Scientist: The target is the DNA/RNA-binding protein Alba from archaeon HR01: MSEDSVVLIGRKPTMNYVLATTLPLAEGKKVVLKARGRAITKAVDVVEVVRRRFVQNLQVEKISIGTEEGRTGNDGRTRNVSTIEIVVSQPKTSKK

The starting nanobody, numbered sequentially along its chain, is: EVQLVESGGGLVQAGGSLRLSCVASGIILEDRLNAWYRQPPGNERDWVATIFEETTLYADSVKGRFTVSRDNAKNTLYLQMNSLEPEDTATYYCWDLPLKIWGQGTLVTVSS

In silico complex, binder last:
């Protein structure tokens, strides 16, 4: 069974996630980038850097958006957080 | 002609250290994404470490024990391997993403 690779976008520099995405793609795996809230912009940045710098034929197979239902915090407020999942792959290419 | 040539492998006792080298010719390694892979005897090739500019990543199995680096003046990629264990026994290959090429590999054998 081919295993998808998951990259959870967090607080590390963008290049860390770029490299974590690029190598599985080069191995022929699909990569699922997941991000929440303010990290959503960073997930898009990561995909575009991978495409522009490393995997020019990268294909975005699916983008899913959603909401994680928040829990009541210490201040008594409930906060929902937007989410994104971006599924990318490298299409099979043959040399001419 | 482009070549990647790995060296520095050998027999080492568990707990020991080795430094592998990968010398490139025909390309300049600076600003390229390069990686180390290893193939244990009778098994599939596994990713070990990746380097691009100042950013490095490691497989969980080697994190904290292995360090990848590059000396641009010598056009050489390195893998410093510390606290070696018998399961690190494998042929180690360096890899270049832009050309998708491997070297011939260097054998590391870790005895208990």
């Amino acid at each position: 069974m081919s295993e998808d690779s998951v990259v959870l976008i967090g607080r590390k520099p963008t290049m860390n996630y770029v490299l974590a995405t690029t190598l599985p793609l080069a191995e022929g795996k699909k990569v699922v980038l997941k991000a929440r809230g303010r990290a959503i912009t960073k997930a898009v940045d990561v995909v575009e850097v991978v495409r522009r710098r490393f995997v020019q034929n990268l294909q975005v197979e699916k983008i899913s958006i959603g909401t994680e239902e928040g829990r009541t915090g210490n201040d008594g407020r409930t906060r929902n957080v937007s989410t994104i999942e971006i599924v990318v792959s490298q299409p099979k290419t043959s040399k001419k | 002609e482009v070549q990647l040539v790995e060296s520095g492998g050998g027999l080492v006792q568990a707990g020991g250290s080795l430094r592998l080298s990968c010398v490139a010719s025909g390309i300049i390694l600076e600003d390229r994404l390069n990686a180390w892979y290893r193939q244990p005897p009778g098994n599939e090739r596994d990713w070990v470490a990746t380097i691009f500019e100042e950013t490095t990543l490691y497989a969980d199995s080697v994190k904290g024990r292995f360090t990848v680096s590059r000396d641009n003046a010598k056009n050489t990629l390195y893998l410093q391997m510390n606290s070696l264990e018998p399961e690190d026994t494998a042929t180690y290959y360096c890899w270049d993403l832009p050309l998708k090429i491997w070297g011939q590999g260097t054998l590391v054998t870790v005895s208990s």

All structures and binding outcomes here are computed, not measured.

In the binder's CDR2, Thr55 touches target Met15, Asn16 and Leu19, and Leu57 touches target Leu19 and Ala20. Might T55I+L57V be expected to bind more poorly?

Colleague: Yes, far poorer binding is expected, so the starting design remains the template we compare against. No reliable pose emerges. Both new side chains are hydrophobic, which suggests that this helical surface also demands a particular shape.

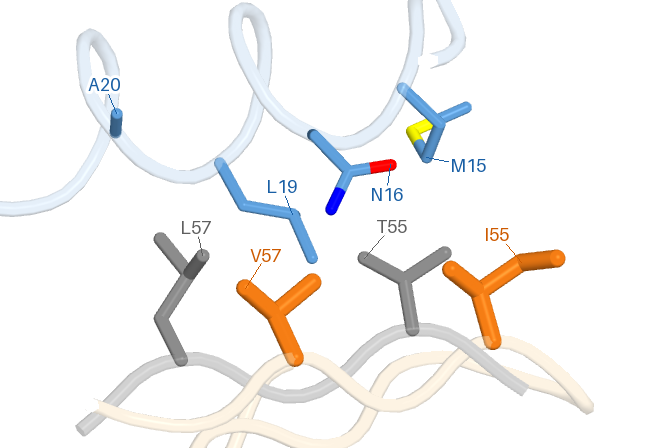
T55I+L57V beside target Met15, Asn16, Leu19 and Ala20, with old side chains gray, new ones orange and target residues blue. These views use one predicted model apiece and draw its polar contacts as dashes; the discussion ignores those that don't recur across predictions.

Scientist: Binder Phe52, also in CDR2, rests against target Met15, Leu19 and Phe54, sharing the first two with Thr55. Does predicted binding go down after F52L+T55K?

Colleague: Yes, steeply, and the binder's placement becomes uncertain. Losing the ring may leave a gap, while lysine may bring charge too near a nonpolar patch.

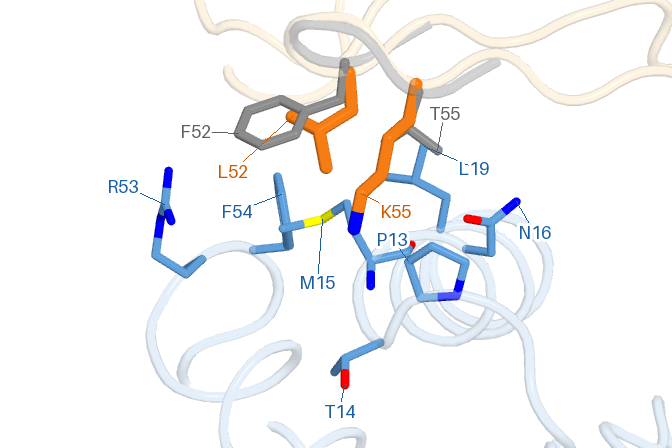
F52L+T55K laid onto the template's pose, near target Met15, Asn16, Leu19 and Phe54.

Scientist: F52M+W95Y changes that same ring and CDR3's Trp95, which contacts target Leu23 and Ala26. Does this variant hold on more tightly?

Colleague: Seemingly not; its predicted grip loosens. With no dependable pose, I can only infer that flexible methionine and the smaller tyrosine cover these hydrophobic residues less well.

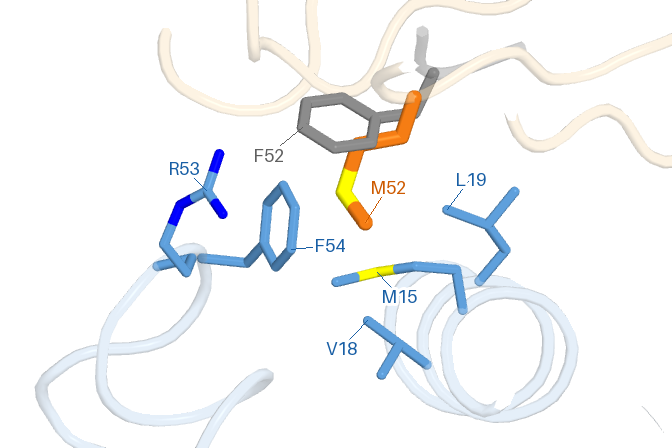
F52M with target Met15, Val18, Leu19, Arg53 and Phe54.

Scientist: CDR2's Thr50 only grazes target Leu19 and Leu23, beside the patch under Phe52. What is your verdict on T50L+F52L: help, hindrance or neither?

Colleague: A large predicted hindrance, with no clear binding geometry. Leucine might crowd position 50 while underfilling position 52, though the two effects cannot be separated.

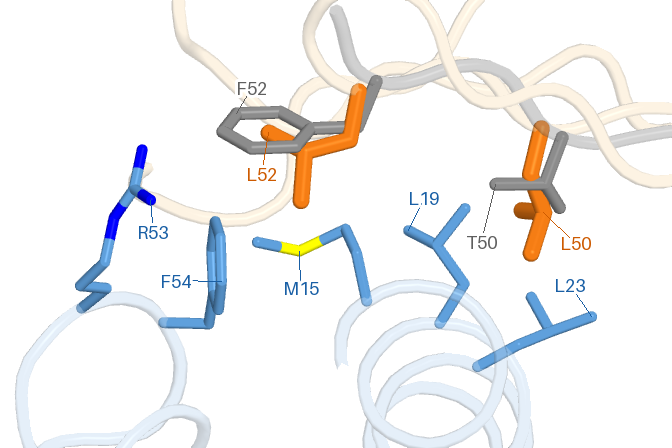
T50L+F52L near target Met15, Leu19, Leu23 and Phe54.

Scientist: In CDR2, Glu53 brushes target Arg53, while Leu57 covers target Leu19 and Ala20. Is E53D+L57S predicted to bind more strongly?

Colleague: No, far more weakly, and its contacts are unresolved. Small, polar serine probably gives up leucine's hydrophobic packing, and aspartate keeps the negative charge but has less reach.

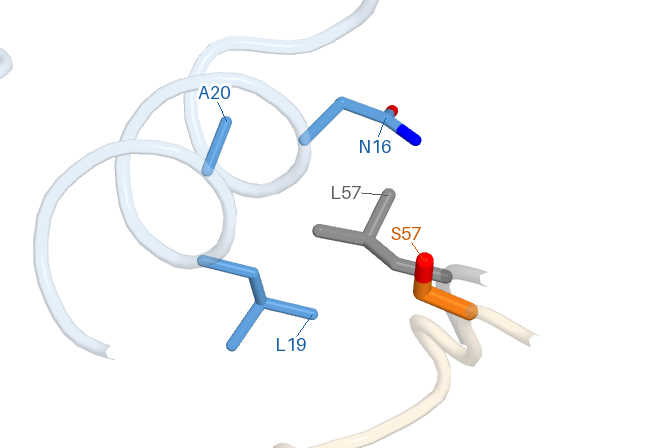
L57S beside target Asn16, Leu19 and Ala20.

Scientist: Binder Phe52 and Leu57 both lean on target Leu19. Should we expect F52H+L57V to bind more poorly?

Colleague: Yes, the prediction is much poorer, without a trustworthy pose. Histidine is more polar than phenylalanine and valine is shorter than leucine, so target Leu19 may lose cover from both.

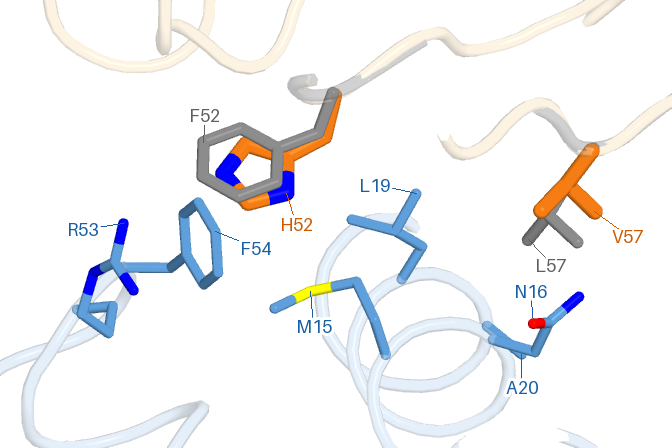
F52H+L57V laid onto the template's pose, near target Met15, Leu19, Ala20 and Phe54.

Scientist: T55N+L57Y replaces the binder pair lying over target Met15, Asn16, Leu19 and Ala20. Does binding drop?

Colleague: Yes, predicted binding drops sharply, and no convincing arrangement appears. Tyrosine may be too bulky against the helix, and asparagine lacks threonine's methyl group for packing.

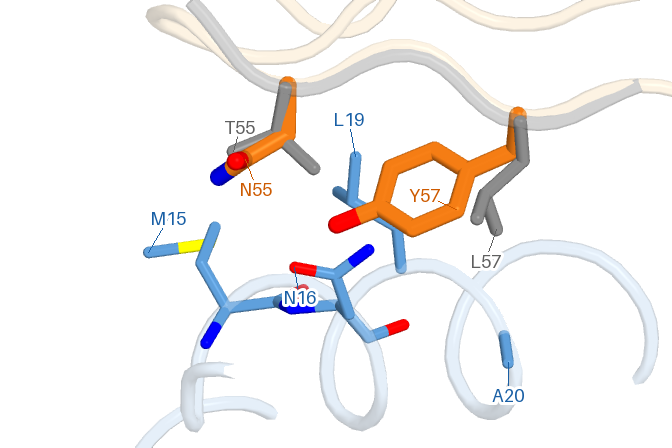
T55N+L57Y laid onto the template's pose, near target Met15, Asn16, Leu19 and Ala20.

Scientist: CDR1's Asp31 and Asn34 make no lasting contact with the target. Does D31G+N34L hold on more tightly?

Colleague: Seemingly not; its modelled grip stays similar, so the template is unchanged. Neither new residue engages the target steadily. Binder Leu97 gains contact with target Ala26, without evident benefit.

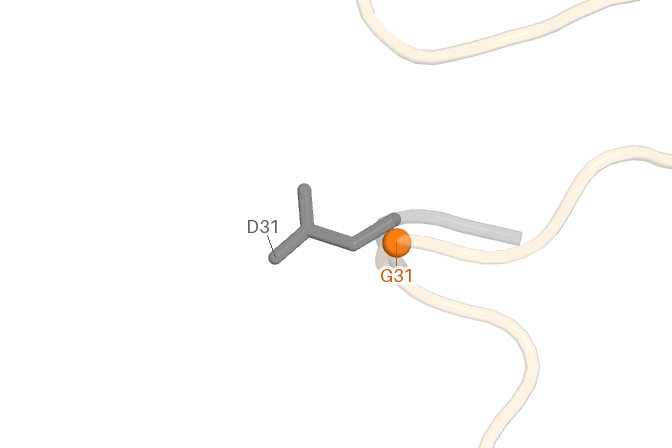
D31G, with no target residue close enough to draw.

Scientist: Back to binder Thr50, skimming target Leu19 and Leu23, and Phe52, against target Met15, Leu19 and Phe54. Is T50S+F52W a help, a hindrance or neither?

Colleague: A hindrance to predicted binding, and the pose is uncertain. Tryptophan may be too large for the space phenylalanine fills, or the methyl lost at position 50 may matter.

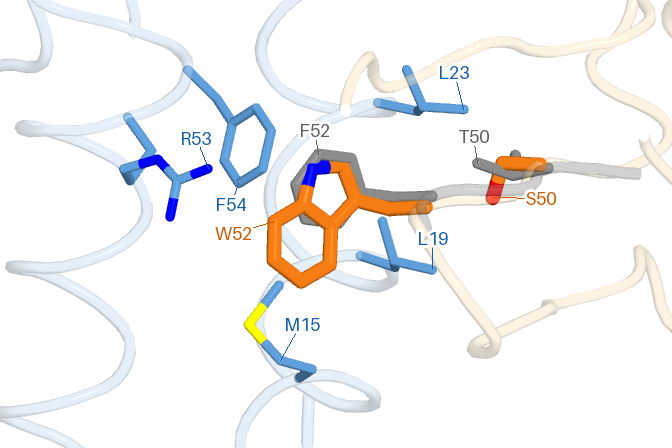
T50S+F52W near target Met15, Leu19, Leu23 and Phe54.

Scientist: CDR3's Leu97 shares target Phe54 with binder Phe52. Is F52I+L97I predicted to bind more strongly?

Colleague: No, much more weakly, with no reliable placement. Isoleucine branches close to the backbone and may fit poorly around target Phe54 from either position.

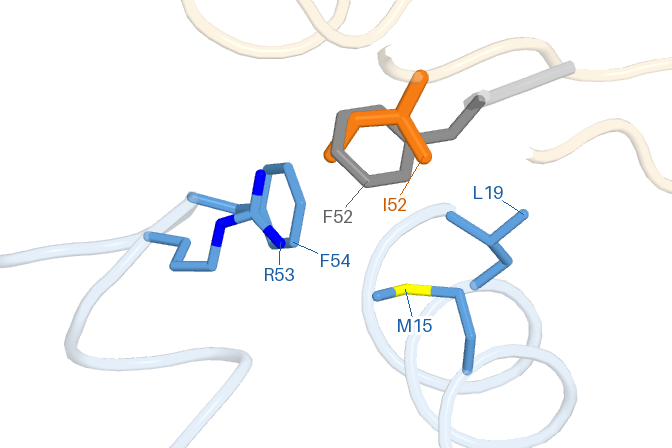
F52I with target Met15, Leu19, Arg53 and Phe54.

Scientist: CDR1's Leu33 nestles against target Leu19, Thr22 and Phe54, while binder Thr50 just reaches target Leu19 and Leu23. Might L33I+T50K bind more poorly?

Colleague: Yes, far poorer binding is expected. The contacts cannot be assigned, but burying lysine among leucines would probably be costly, and isoleucine may disturb the fit at position 33.

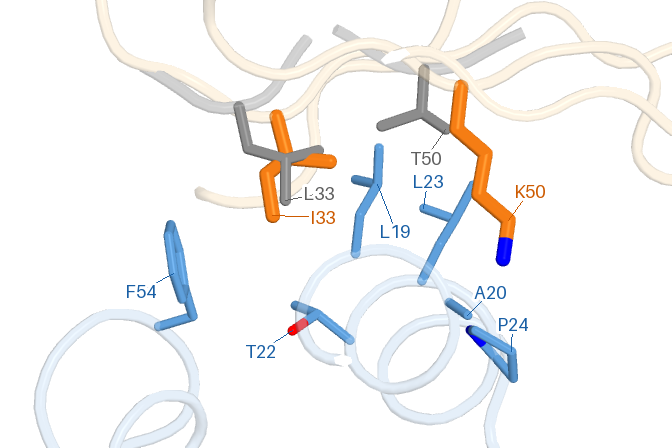
L33I+T50K near target Leu19, Thr22, Leu23 and Phe54.

Scientist: In CDR3, Leu97 touches target Phe54, and Pro98 has no regular target partner. Does binding go down after L97H+P98R?

Colleague: No, predicted binding goes up instead, and this variant becomes the template. His97 keeps target Phe54 and adds Thr22, while Arg98 makes no steady contact. A polar ring may suit a site between an aromatic residue and a threonine, though replacing proline could also help by freeing the loop.

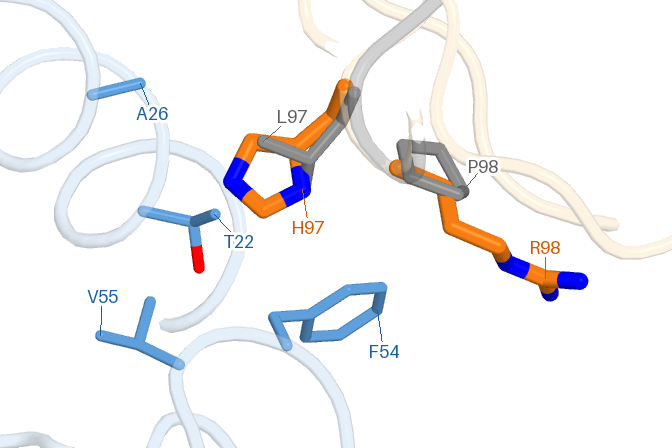
L97H+P98R near target Thr22, Ala26, Phe54 and Val55.

Scientist: Neither CDR1's Asp31 nor CDR3's Leu99 consistently touches the target. Does D31G+L99D hold on more tightly?

Colleague: Seemingly yes, by prediction, and both substitutions enter the template. The new residues also lack steady target partners, so the contacts do not explain the gain.

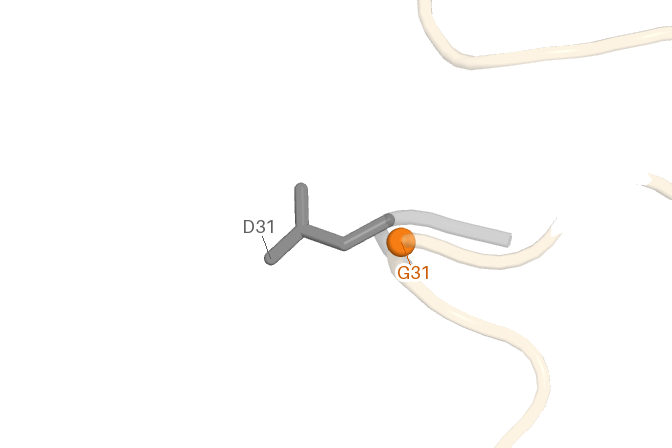
D31G, with no target residue near enough to show.

Scientist: Binder Thr50 now sits against target Leu23, and Leu33 still meets target Leu19, Thr22 and Phe54. What is your verdict on L33Y+T50V?

Colleague: A major predicted hindrance, leaving no credible pose. Tyrosine may overfill the space at position 33, while valine removes a possibly useful hydroxyl at 50.

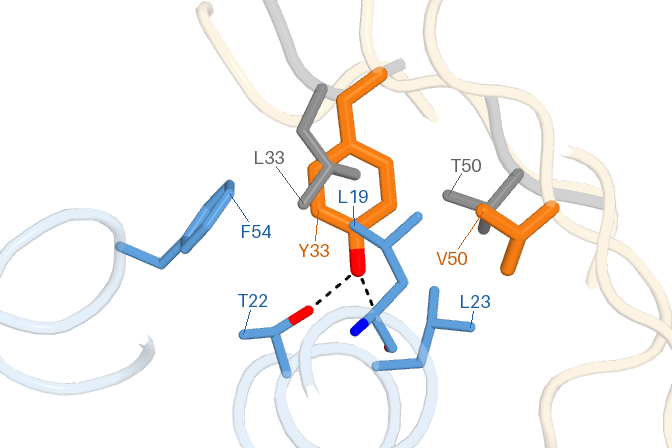
L33Y+T50V with target Leu19, Thr22, Leu23 and Phe54.

Scientist: Binder Leu57 covers target Leu19 and Ala20, and His97 meets target Thr22 and Phe54. Is L57I+H97F predicted to bind more strongly?

Colleague: No, it appears comparable, and the template stays. Both positions keep their partners, with Ile57 adding target Asn16 and Phe97 adding target Ala26. Binder Trp95 also picks up target Leu23, but binder Lys63 comes close to target Lys12. That repulsion may offset the extra packing.

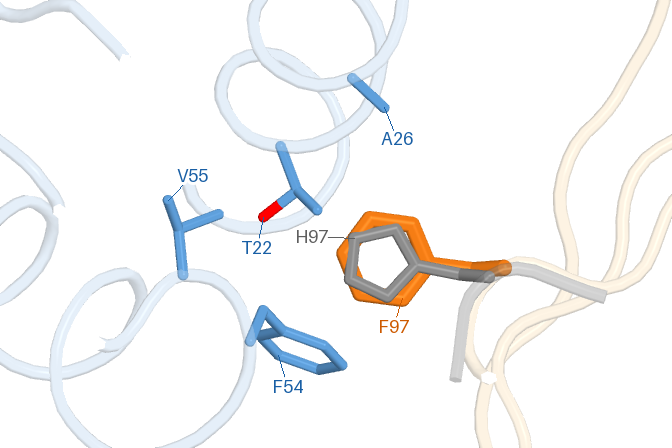
H97F with target Thr22, Ala26, Phe54 and Val55.

Scientist: Binder Leu33 and His97 both contact target Thr22 and Phe54. Would you expect L33F+H97F to bind more poorly?

Colleague: Yes, far poorer binding is predicted, with no settled pose. Since Phe97 is tolerated alongside Ile57, the likelier cause is a ring too bulky for position 33.

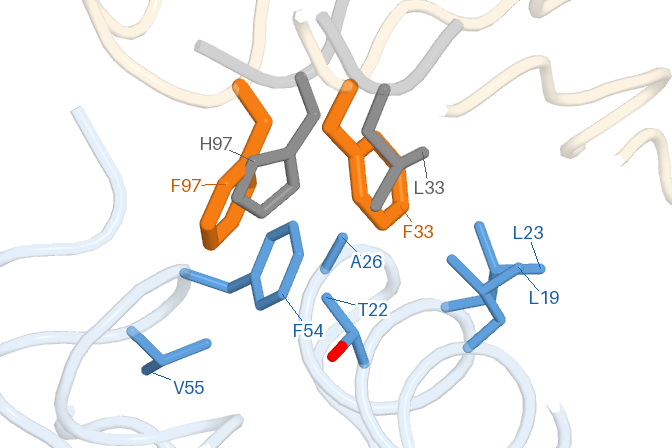
L33F+H97F near target Leu19, Thr22, Ala26 and Phe54.

Scientist: Binder Phe52 now touches target Arg53 as well as Met15, Leu19 and Phe54, and Leu57 remains on target Leu19 and Ala20. Does binding fall with F52H+L57P?

Colleague: Yes, computed binding falls a long way, and the geometry is unclear. Both substitutions reduce hydrophobic surface, and proline may also distort the backbone.

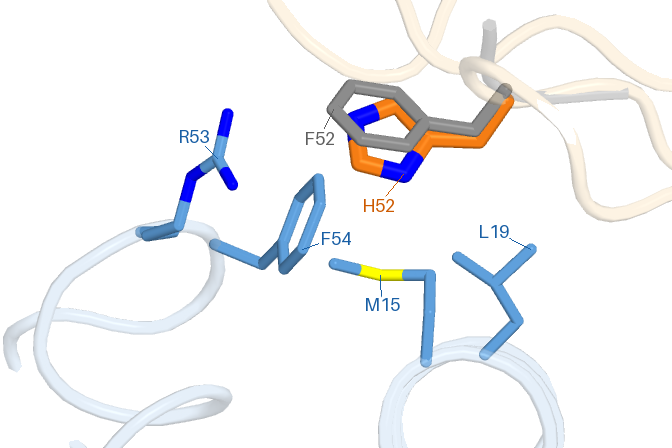
F52H laid onto the template's pose, near target Met15, Leu19, Arg53 and Phe54.

Scientist: CDR1's Gly31 and Asn34 have no persistent target contacts. Does G31D+N34L hold on more tightly?

Colleague: Seemingly yes; its predicted grip tightens, and it becomes the template. Neither the restored Asp31 nor Leu34 touches the target steadily. An indirect effect on loop shape is possible, but the contacts offer no explanation.

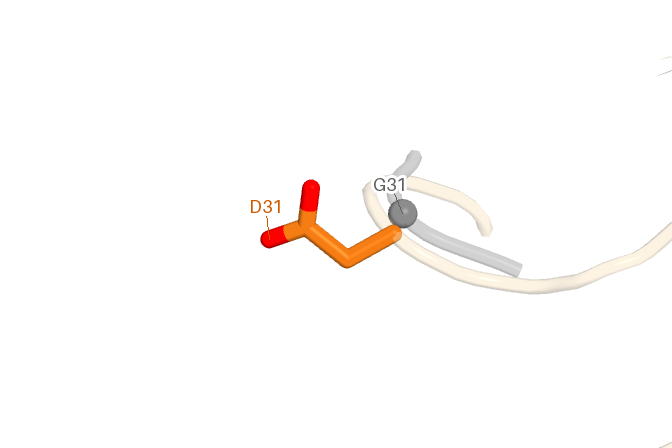
G31D, with no target residue within drawing range.

Scientist: Which design is best overall?

Colleague: That latest template, carrying N34L+L97H+P98R+L99D: EVQLVESGGGLVQAGGSLRLSCVASGIILEDRLLAWYRQPPGNERDWVATIFEETTLYADSVKGRFTVSRDNAKNTLYLQMNSLEPEDTATYYCWDHRDKIWGQGTLVTVSS

It is predicted to bind far better than the start, with moderate confidence in its interface.

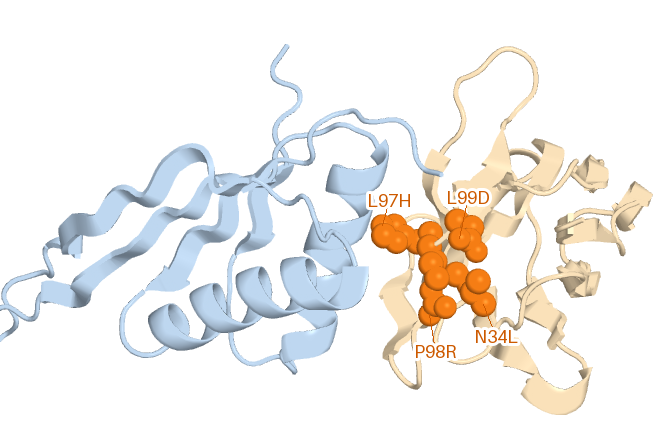
The final complex, with the target pale blue, the binder pale orange and the side chains of N34L+L97H+P98R+L99D as orange spheres.

Scientist: What does this target want from a binder?

Colleague: The predictions favor closely fitted hydrophobic cover over target Met15, Leu19, Ala20, Leu23 and Phe54. On the binder, that means leucine at 33, phenylalanine at 52, small threonines at 50 and 55, and leucine or perhaps isoleucine at 57. Framework Trp47 covers target Leu23, and binder Trp95 meets target Ala26. A ring suits binder position 97, beside target Thr22 and Phe54. Two polar links complete the interface: a hydrogen bond from binder Tyr37 to target Glu27, and a salt bridge from binder Glu53 to target Arg53.

The predictions argue against replacing binder Phe52, putting rings at 33 or lysine at 50 or 55, and making 57 smaller or much bulkier. Every substitution comes paired with another, so these individual preferences are inferences. The predicted gains all come from keeping the central packing residues while changing positions 97 to 99 in CDR3 and CDR1 positions that lack steady target contact.